# Mutating a minibinder against a Pseudomonas GNAT family N-acetyltransferase

Target sequence: MHVEHKLIIRPARETDSPAIAALIDSLVPHILAAPDAPAAEAFMASISPGAIAGYIRNPDYRYLLGFIGETLVGAAAIRDDSHLYHLFVDAQFQRRGIATALWAQLRDTAIAAGNTGAFTVNSSINAIAAYSRLGFVAMGDVQHKNGLQFQPMRLATER

Starting minibinder: MSINPFENLKKEIIEFVEAEIRYYGKLGTLSEEEKEAMYKKYERLFKLFGIDVEILKKIWDKYFP

Computed backbone of the complex, before any changes:
């Protein structure tokens, strides 16, 4: 008989913060082209273990984790039930629907809490296609600020 | 991957730095060399963004008395 490893999604706890920071850190270092740029340093501070513990404590955020077996494979957060703040999936586990599942749960919870379908995200350049597959569309032009490039996007509304 | 522009940059930097100092202050695992390195890192960050470094000192003293 075969053992299936299913994706398990649960809320983050503050004690998860080092593991979440390590996951994010494994994905981020190659997009910061100017290590001494002030905004790059501020961005790195925003994904530190302490900062993540702060998001988890803060009621303005919902922070979810995805696991396969005991392996942390994804982390996602929504701010104010409207802004998709974090969505990170372990590089070796991508293209398995993990991002879709994490997003769906954040979206559905936000809708149940009163969001009428107004969602935003600030996409890295290499993730624009992934967010488009989740139903987001570009909102204005690509932005460039102190060594960071990103595309603001919004969830497309249905007619 | 998401990259988030800061709405209120100085305020958010102060919040992230306090969260980190609080985290390691409660954990209690930093050597004196690591504490000094952390303080100097955040002092430089505050100076770069024009944030009063006395705010950092107050935060630090709260969690590393």
């Amino acid at each position: 008989m075969h053992v299936e490893h299913k994706l398990i999604i649960r809320p983050a706890r503050e004690t998860d913060s080092p593991a979440i920071a390590a996951l994010i850190d494994s994905l981020v270092p190659h997009i910061l082209a100017a290590p001494d740029a002030p905004a790059a340093e501020a961005f790195m501070a925003s994904i530190s273990p302490g900062a993540i513990a702060g998001y988890i404590r803060n009621p303005d955020y919902r922070y979810l984790l995805g696991f396969i077996g005991e392996t942390l494979v994804g982390a996602a957060a929504i701010r104010d039930d409207s802004h998709l703040y974090h969505l990170f999936v372990d590089a070796q586990f991508q293209r398995r629907g993990i991002a879709t599942a994490l997003w769906a749960q954040l979206r559905d919870t936000a809708i149940a809490a009163g969001n009428t379908g107004a969602f935003t995200v600030n996409s890295s350049i290499n993730a624009i296609a992934a967010y488009s597959r989740l139903g987001f569309v570009a909102m204005g032009d690509v932005q460039h600020k102190n060594g960071l490039q990103f595309q603001p996007m919004r969830l497309a509304t249905e007619r | 991957m998401s990259i988030n522009p800061f709405e209120n940059l100085k305020k958010e930097i102060i919040e992230f730095v306090e969260a980190e100092i609080r985290y390691y202050g409660k954990l209690g695992t930093l050597s004196e060399e690591e504490k000094e390195a952390m303080y100097k890192k955040y002092e430089r960050l505050f100076k770069l963004f024009g944030i009063d470094v006395e705010i950092l000192k107050k935060i630090w003293d709260k969690y590393f008395p």

All structures and binding effects described here are computed predictions, not measurements.

## F6K

The first design, F6K, is expected to reduce affinity relative to the starting sequence, our initial template. F6 sits in the binder's N-terminal loop and rests against target A42 and S46. With lysine there, the complex cannot be modelled reliably. A flexible, charged side chain is probably a poor substitute for a nonpolar ring against these small residues.

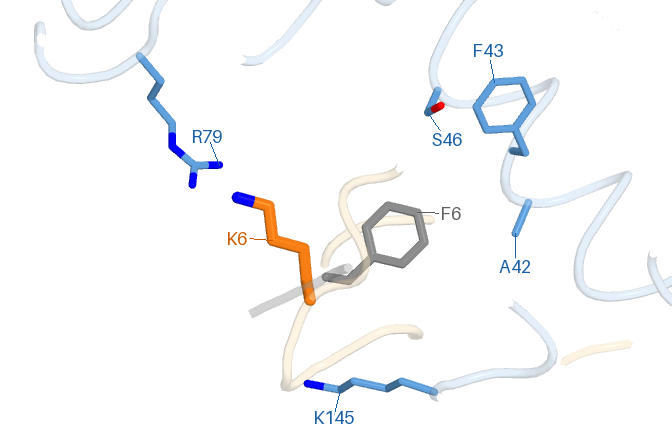
F6K near target A42, F43, S46, R79 and K145, with the old side chain in gray, the new one in orange and target residues in blue. Here and below, any dashes link polar atoms that lie close in one sampled model; the text follows the consensus of the predictions, so the two can differ.

## E20W

Placing tryptophan at position 20, in the binder's first helix, is expected to reduce affinity. The template's E20 hydrogen bonds to target S48 and the backbone of G50, while the mutant has no dependable binding arrangement. Tryptophan is bulky and lacks glutamate's hydrogen bond acceptors, and either difference could be responsible.

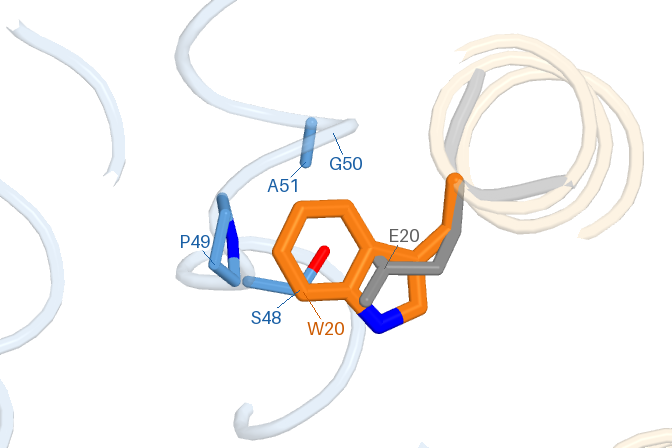
E20W laid onto the template's pose, beside target S48, P49, G50 and A51.

## E20Q

The milder E20Q is also predicted to reduce affinity. Glutamine keeps glutamate's length and can still form hydrogen bonds, yet the binder's placement becomes uncertain. This suggests that the site at target S48 and G50 prefers a charged carboxylate to a neutral amide.

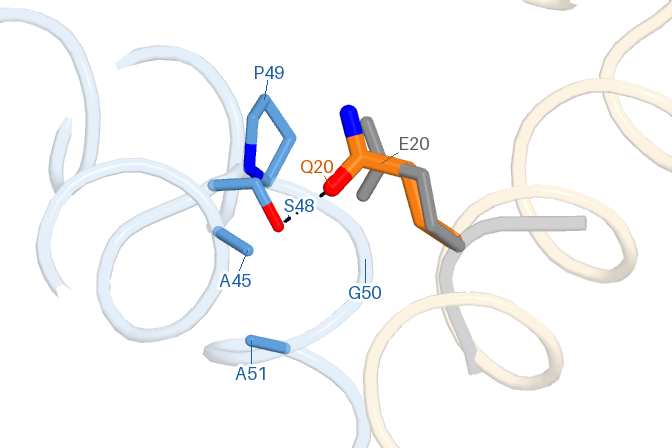
E20Q with target A45, S48, P49, G50 and A51.

## F16Q

Lower affinity is expected from F16Q. In the template, this first-helix phenylalanine lies against target A45, S46 and Y55. The glutamine design yields no trustworthy model of the complex, so its contacts are unknown. A long, flexible side chain may fill this space less well than a flat ring.

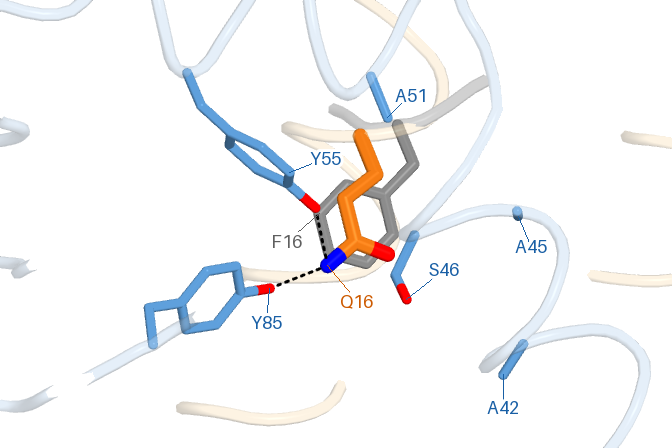
F16Q among target A42, A45, S46, A51, Y55 and Y85.

## P5K

In the N-terminal loop, P5K is expected to reduce affinity. P5 touches N122 and F150 on the target's strands, and no reliable arrangement emerges once it is replaced. Proline both restricts the backbone and offers a compact nonpolar surface, so lysine may loosen the loop as well as spoil the fit against F150.

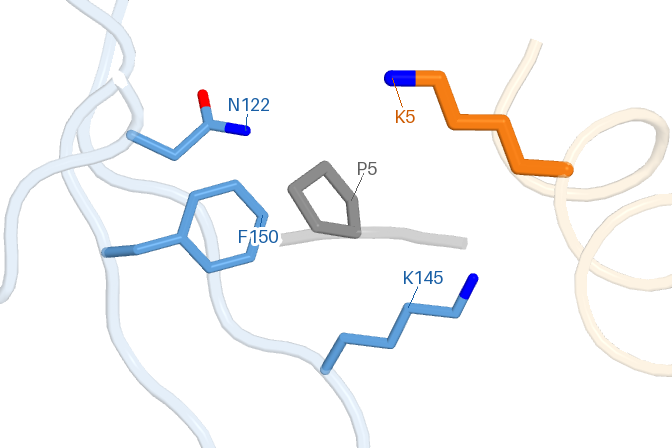
P5K overlaid on the template's pose, near target N122, K145 and F150.

## Y23Q

Changing Y23 to glutamine is predicted to reduce affinity. From the first helix, the tyrosine spreads across target P18, P49, G50 and A53. Prolines and small residues make good partners for an aromatic face, which glutamine lacks. That loss may be why this design's binding mode is left unresolved.

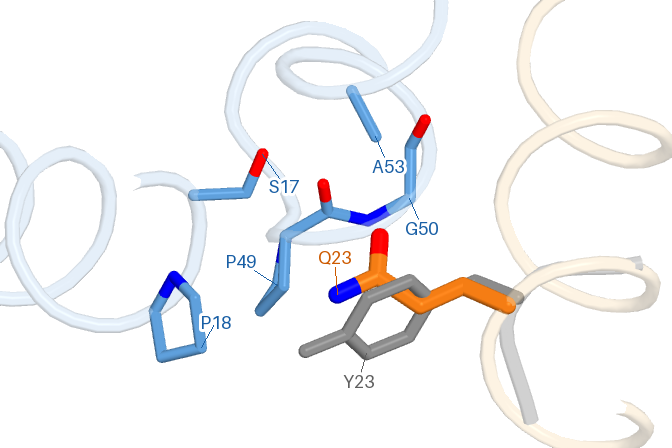
Y23Q superimposed on the template's pose, with target S17, P18, P49, G50 and A53.

## E20D

E20D is expected to enhance affinity greatly. Aspartate gives up glutamate's hydrogen bond to target S48 but keeps the one to the G50 backbone, and it nestles against both residues. G50 lies near the start of a target helix, where exposed backbone NH groups often welcome a negative charge. The shorter side chain plausibly delivers that charge with less flexibility and a closer fit.

Elsewhere, binder M1 gains contact with target L27 and binder Y24 with target P49, while binder I3 and P5 lose touch with target F150 and N122, respectively. This design becomes the template.

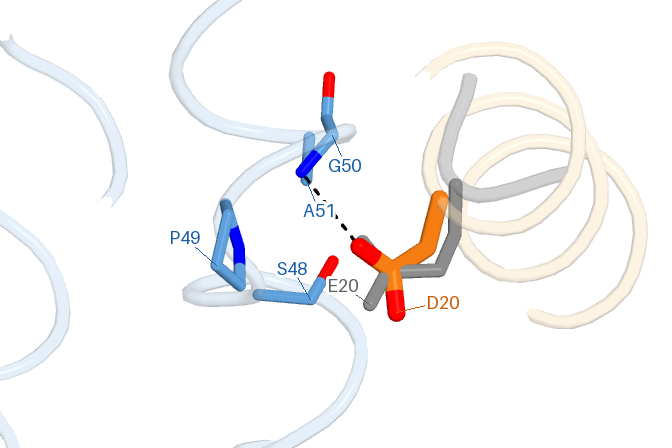
E20D beside target S48, P49, G50 and A51.

## I3V

Trimming the loop residue I3 to valine is expected to reduce affinity. Both residues make a backbone-to-backbone hydrogen bond with target N122 and touch S124 and L148. Valine picks up target F150 but no longer reaches I31, and binder L48 separates from target P38. Isoleucine's extra carbon appears useful for reaching the nonpolar I31, so the template keeps I3.

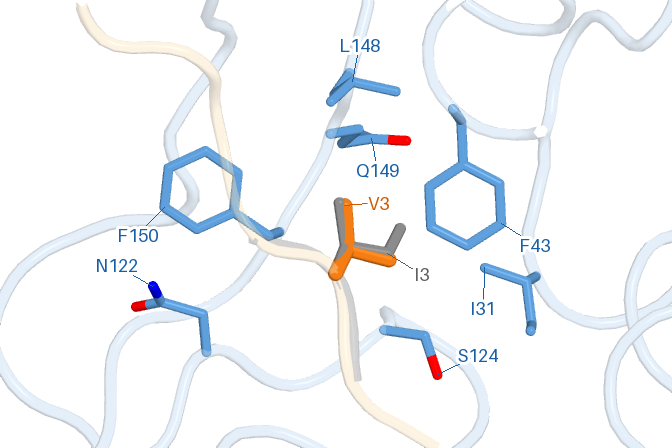
I3V surrounded by target I31, F43, N122, S124, L148, Q149 and F150.

## F16H

With F16H, predicted affinity is essentially unchanged. Histidine preserves the contacts with target A45 and S46 and exchanges Y55 for A51. A smaller, more polar ring therefore seems adequate, and touching Y55 does not appear essential. With no clear gain, the template retains F16.

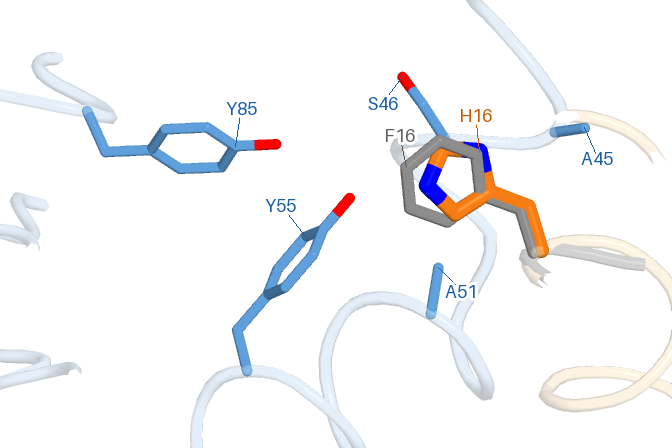
F16H with target A45, S46, A51, Y55 and Y85.

## L45F

The second-helix mutation L45F is expected to reduce affinity. Leucine touches target E41, whereas phenylalanine extends to A42 and A45 as well. At the same time, binder I13 loses its contact with A42. The larger ring may be displacing a well-placed neighbor, a reminder that added contacts need not improve a design. L45 stays.

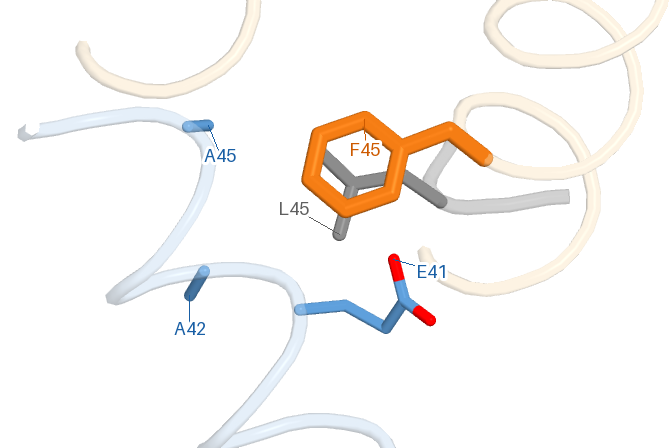
L45F against target E41, A42 and A45.

## F6V

For F6V, the prediction is reduced affinity. Valine keeps the contact with target A42 and the backbone hydrogen bond to target N146 that F6 makes in this template, but falls short of S46. Binder S2 gains a hydrogen bond to the target's L87 backbone, while binder F16 and L48 lose target Y55 and P38, respectively. Taken with F6K, this suggests that position 6 needs both size and nonpolar character. The mutation is dropped.

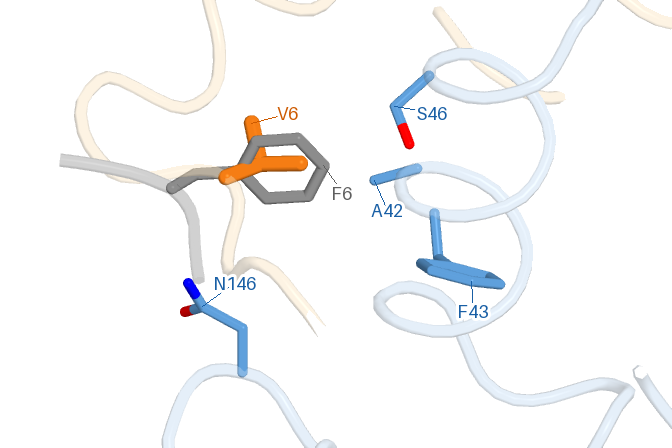
F6V near target A42, F43, S46 and N146.

## F16N

F16N is expected to leave affinity about the same. Like histidine, asparagine touches target A45, S46 and A51 and lets go of Y55. Binder P5 also regains target N122, and binder D20 adds a hydrogen bond to target S48.

Position 16 thus seems to require neither a ring nor a hydrophobic residue. Phenylalanine, histidine and asparagine all carry a flat group one carbon away from the backbone, while glutamine's is farther out. That shape could explain the pattern, although glutamine was tried on an earlier template. F16 remains.

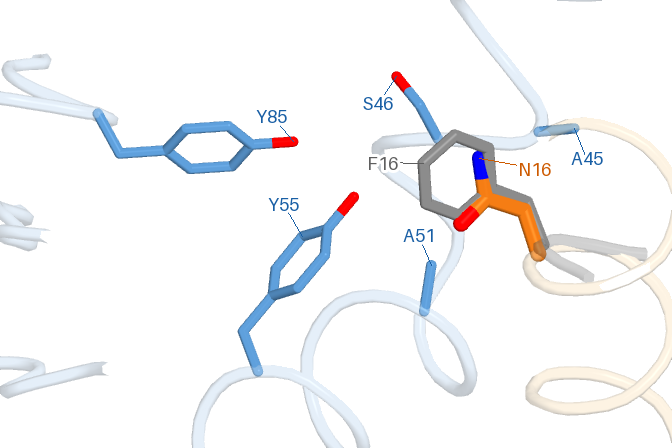
F16N among target A45, S46, A51, Y55 and Y85.

## Y23I

A large reduction in affinity is expected for Y23I. In this template, tyrosine covers target S17, P18, P49, G50 and A53, and with isoleucine the binder cannot be placed with any certainty. Since polar glutamine and nonpolar isoleucine both fare poorly, the likely requirement is tyrosine's reach and broad, flat ring. Y23 is kept.

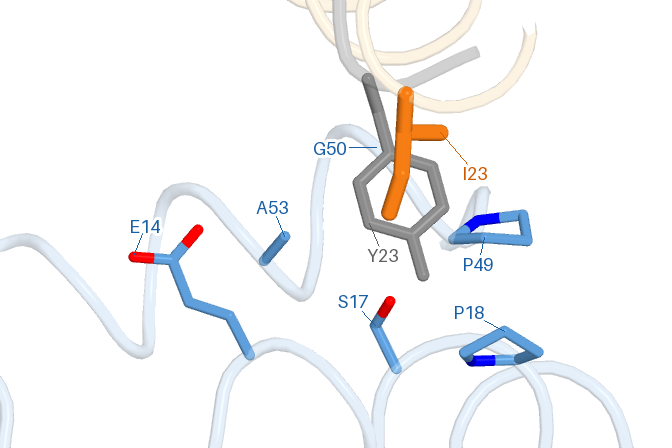
Y23I with target E14, S17, P18, P49, G50 and A53.

## Y24W

One position along the first helix, Y24W is expected to enhance affinity. Both the old and new rings lie against target P49, so no new partner accounts for the gain. Tryptophan's larger face may simply cover the proline better. W24 joins D20 in the template.

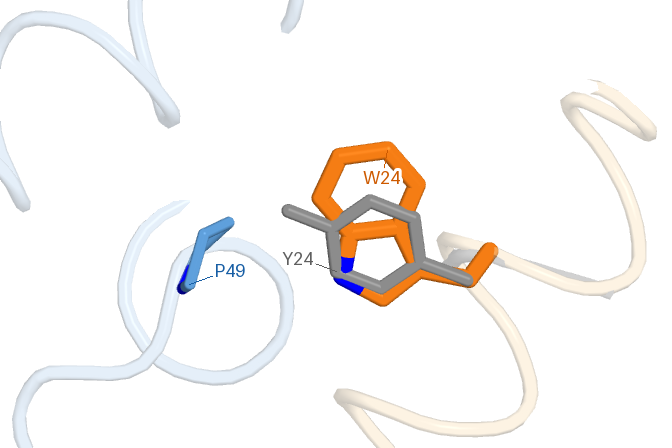
Y24W against target P49.

## D20E

Restoring glutamate with D20E is predicted to reduce affinity. E20 recovers its hydrogen bond to target S48, still touches that residue and keeps the bond to the G50 backbone. However, it loses aspartate's close packing against G50, and binder M1 parts from target L27. The preference for aspartate therefore holds with W24 present, suggesting that a snug fit matters more than the extra hydrogen bond. The template keeps D20.

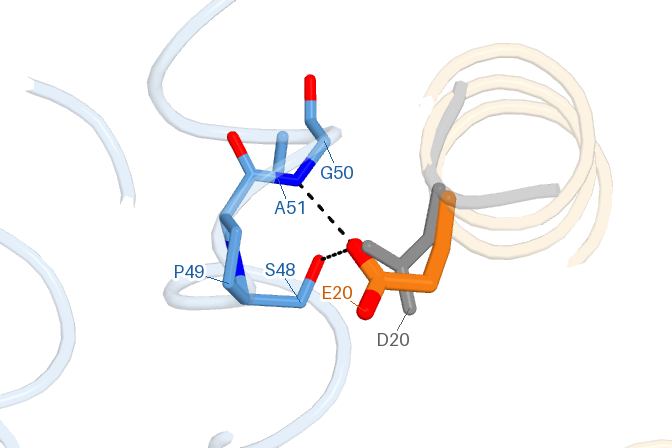
D20E beside target S48, P49, G50 and A51.

## L9I

Enhanced affinity is expected from L9I, early in the first helix. Leucine and isoleucine both touch N146 in a target loop, so the local contact does not explain the difference. Elsewhere, binder F6 gains target L148, and the contact between binder Y23 and target S17, which varies among models, reappears. Isoleucine's branching near the backbone may subtly reposition the adjoining binder loop. The mutation enters the template.

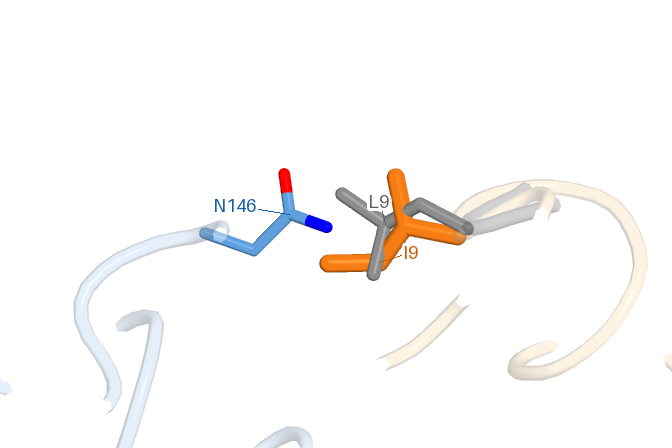
L9I next to target N146.

## The final design

The best design overall combines L9I, E20D and Y24W. Its interface is modelled with confidence, and its predicted affinity is far higher than that of the starting minibinder.

Final sequence: MSINPFENIKKEIIEFVEADIRYWGKLGTLSEEEKEAMYKKYERLFKLFGIDVEILKKIWDKYFP

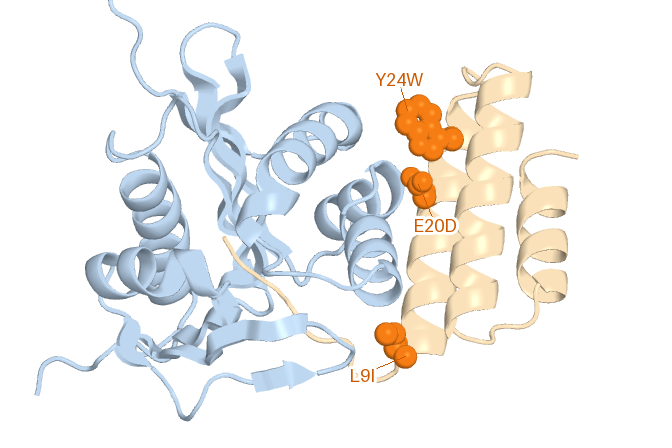
The final complex, with the target in pale blue, the binder in pale orange and the side chains that differ from the start as orange spheres.

## What this target wants from a binder

Around target S48, P49 and G50, the predictions favor a short acidic side chain accompanied by aromatic rings. Aspartate is preferred at binder position 20, tyrosine at 23 to span target P18 through to A53, and tryptophan at 24 to cover P49. Glutamate, glutamine and tryptophan are less suitable at 20, as are glutamine and isoleucine at 23.

The binder's N-terminal loop provides another anchor, with M1, S2, I3 and N4 hydrogen bonding along the target's strands and an adjoining loop. Here the models favor nonpolar side chains of sufficient size: isoleucine at 3 to reach target I31, proline at 5 against F150, and phenylalanine at 6 against A42 and L148. Avoid valine at 3 or 6 and lysine at 5 or 6. Just beyond the loop, isoleucine is preferred to leucine at 9.

Binder position 16, facing target A45 and S46, is more tolerant, with phenylalanine, histidine and asparagine predicted to serve about equally, though glutamine is disfavored. On the second helix, binder L45, L48 and F49 lie along target P38, E41 and A42. Leucine is favored over the bulkier phenylalanine at 45. Salt bridges from binder R44 to target E41 and binder E7 to target K145 also appear in the final model, but their contributions are untested.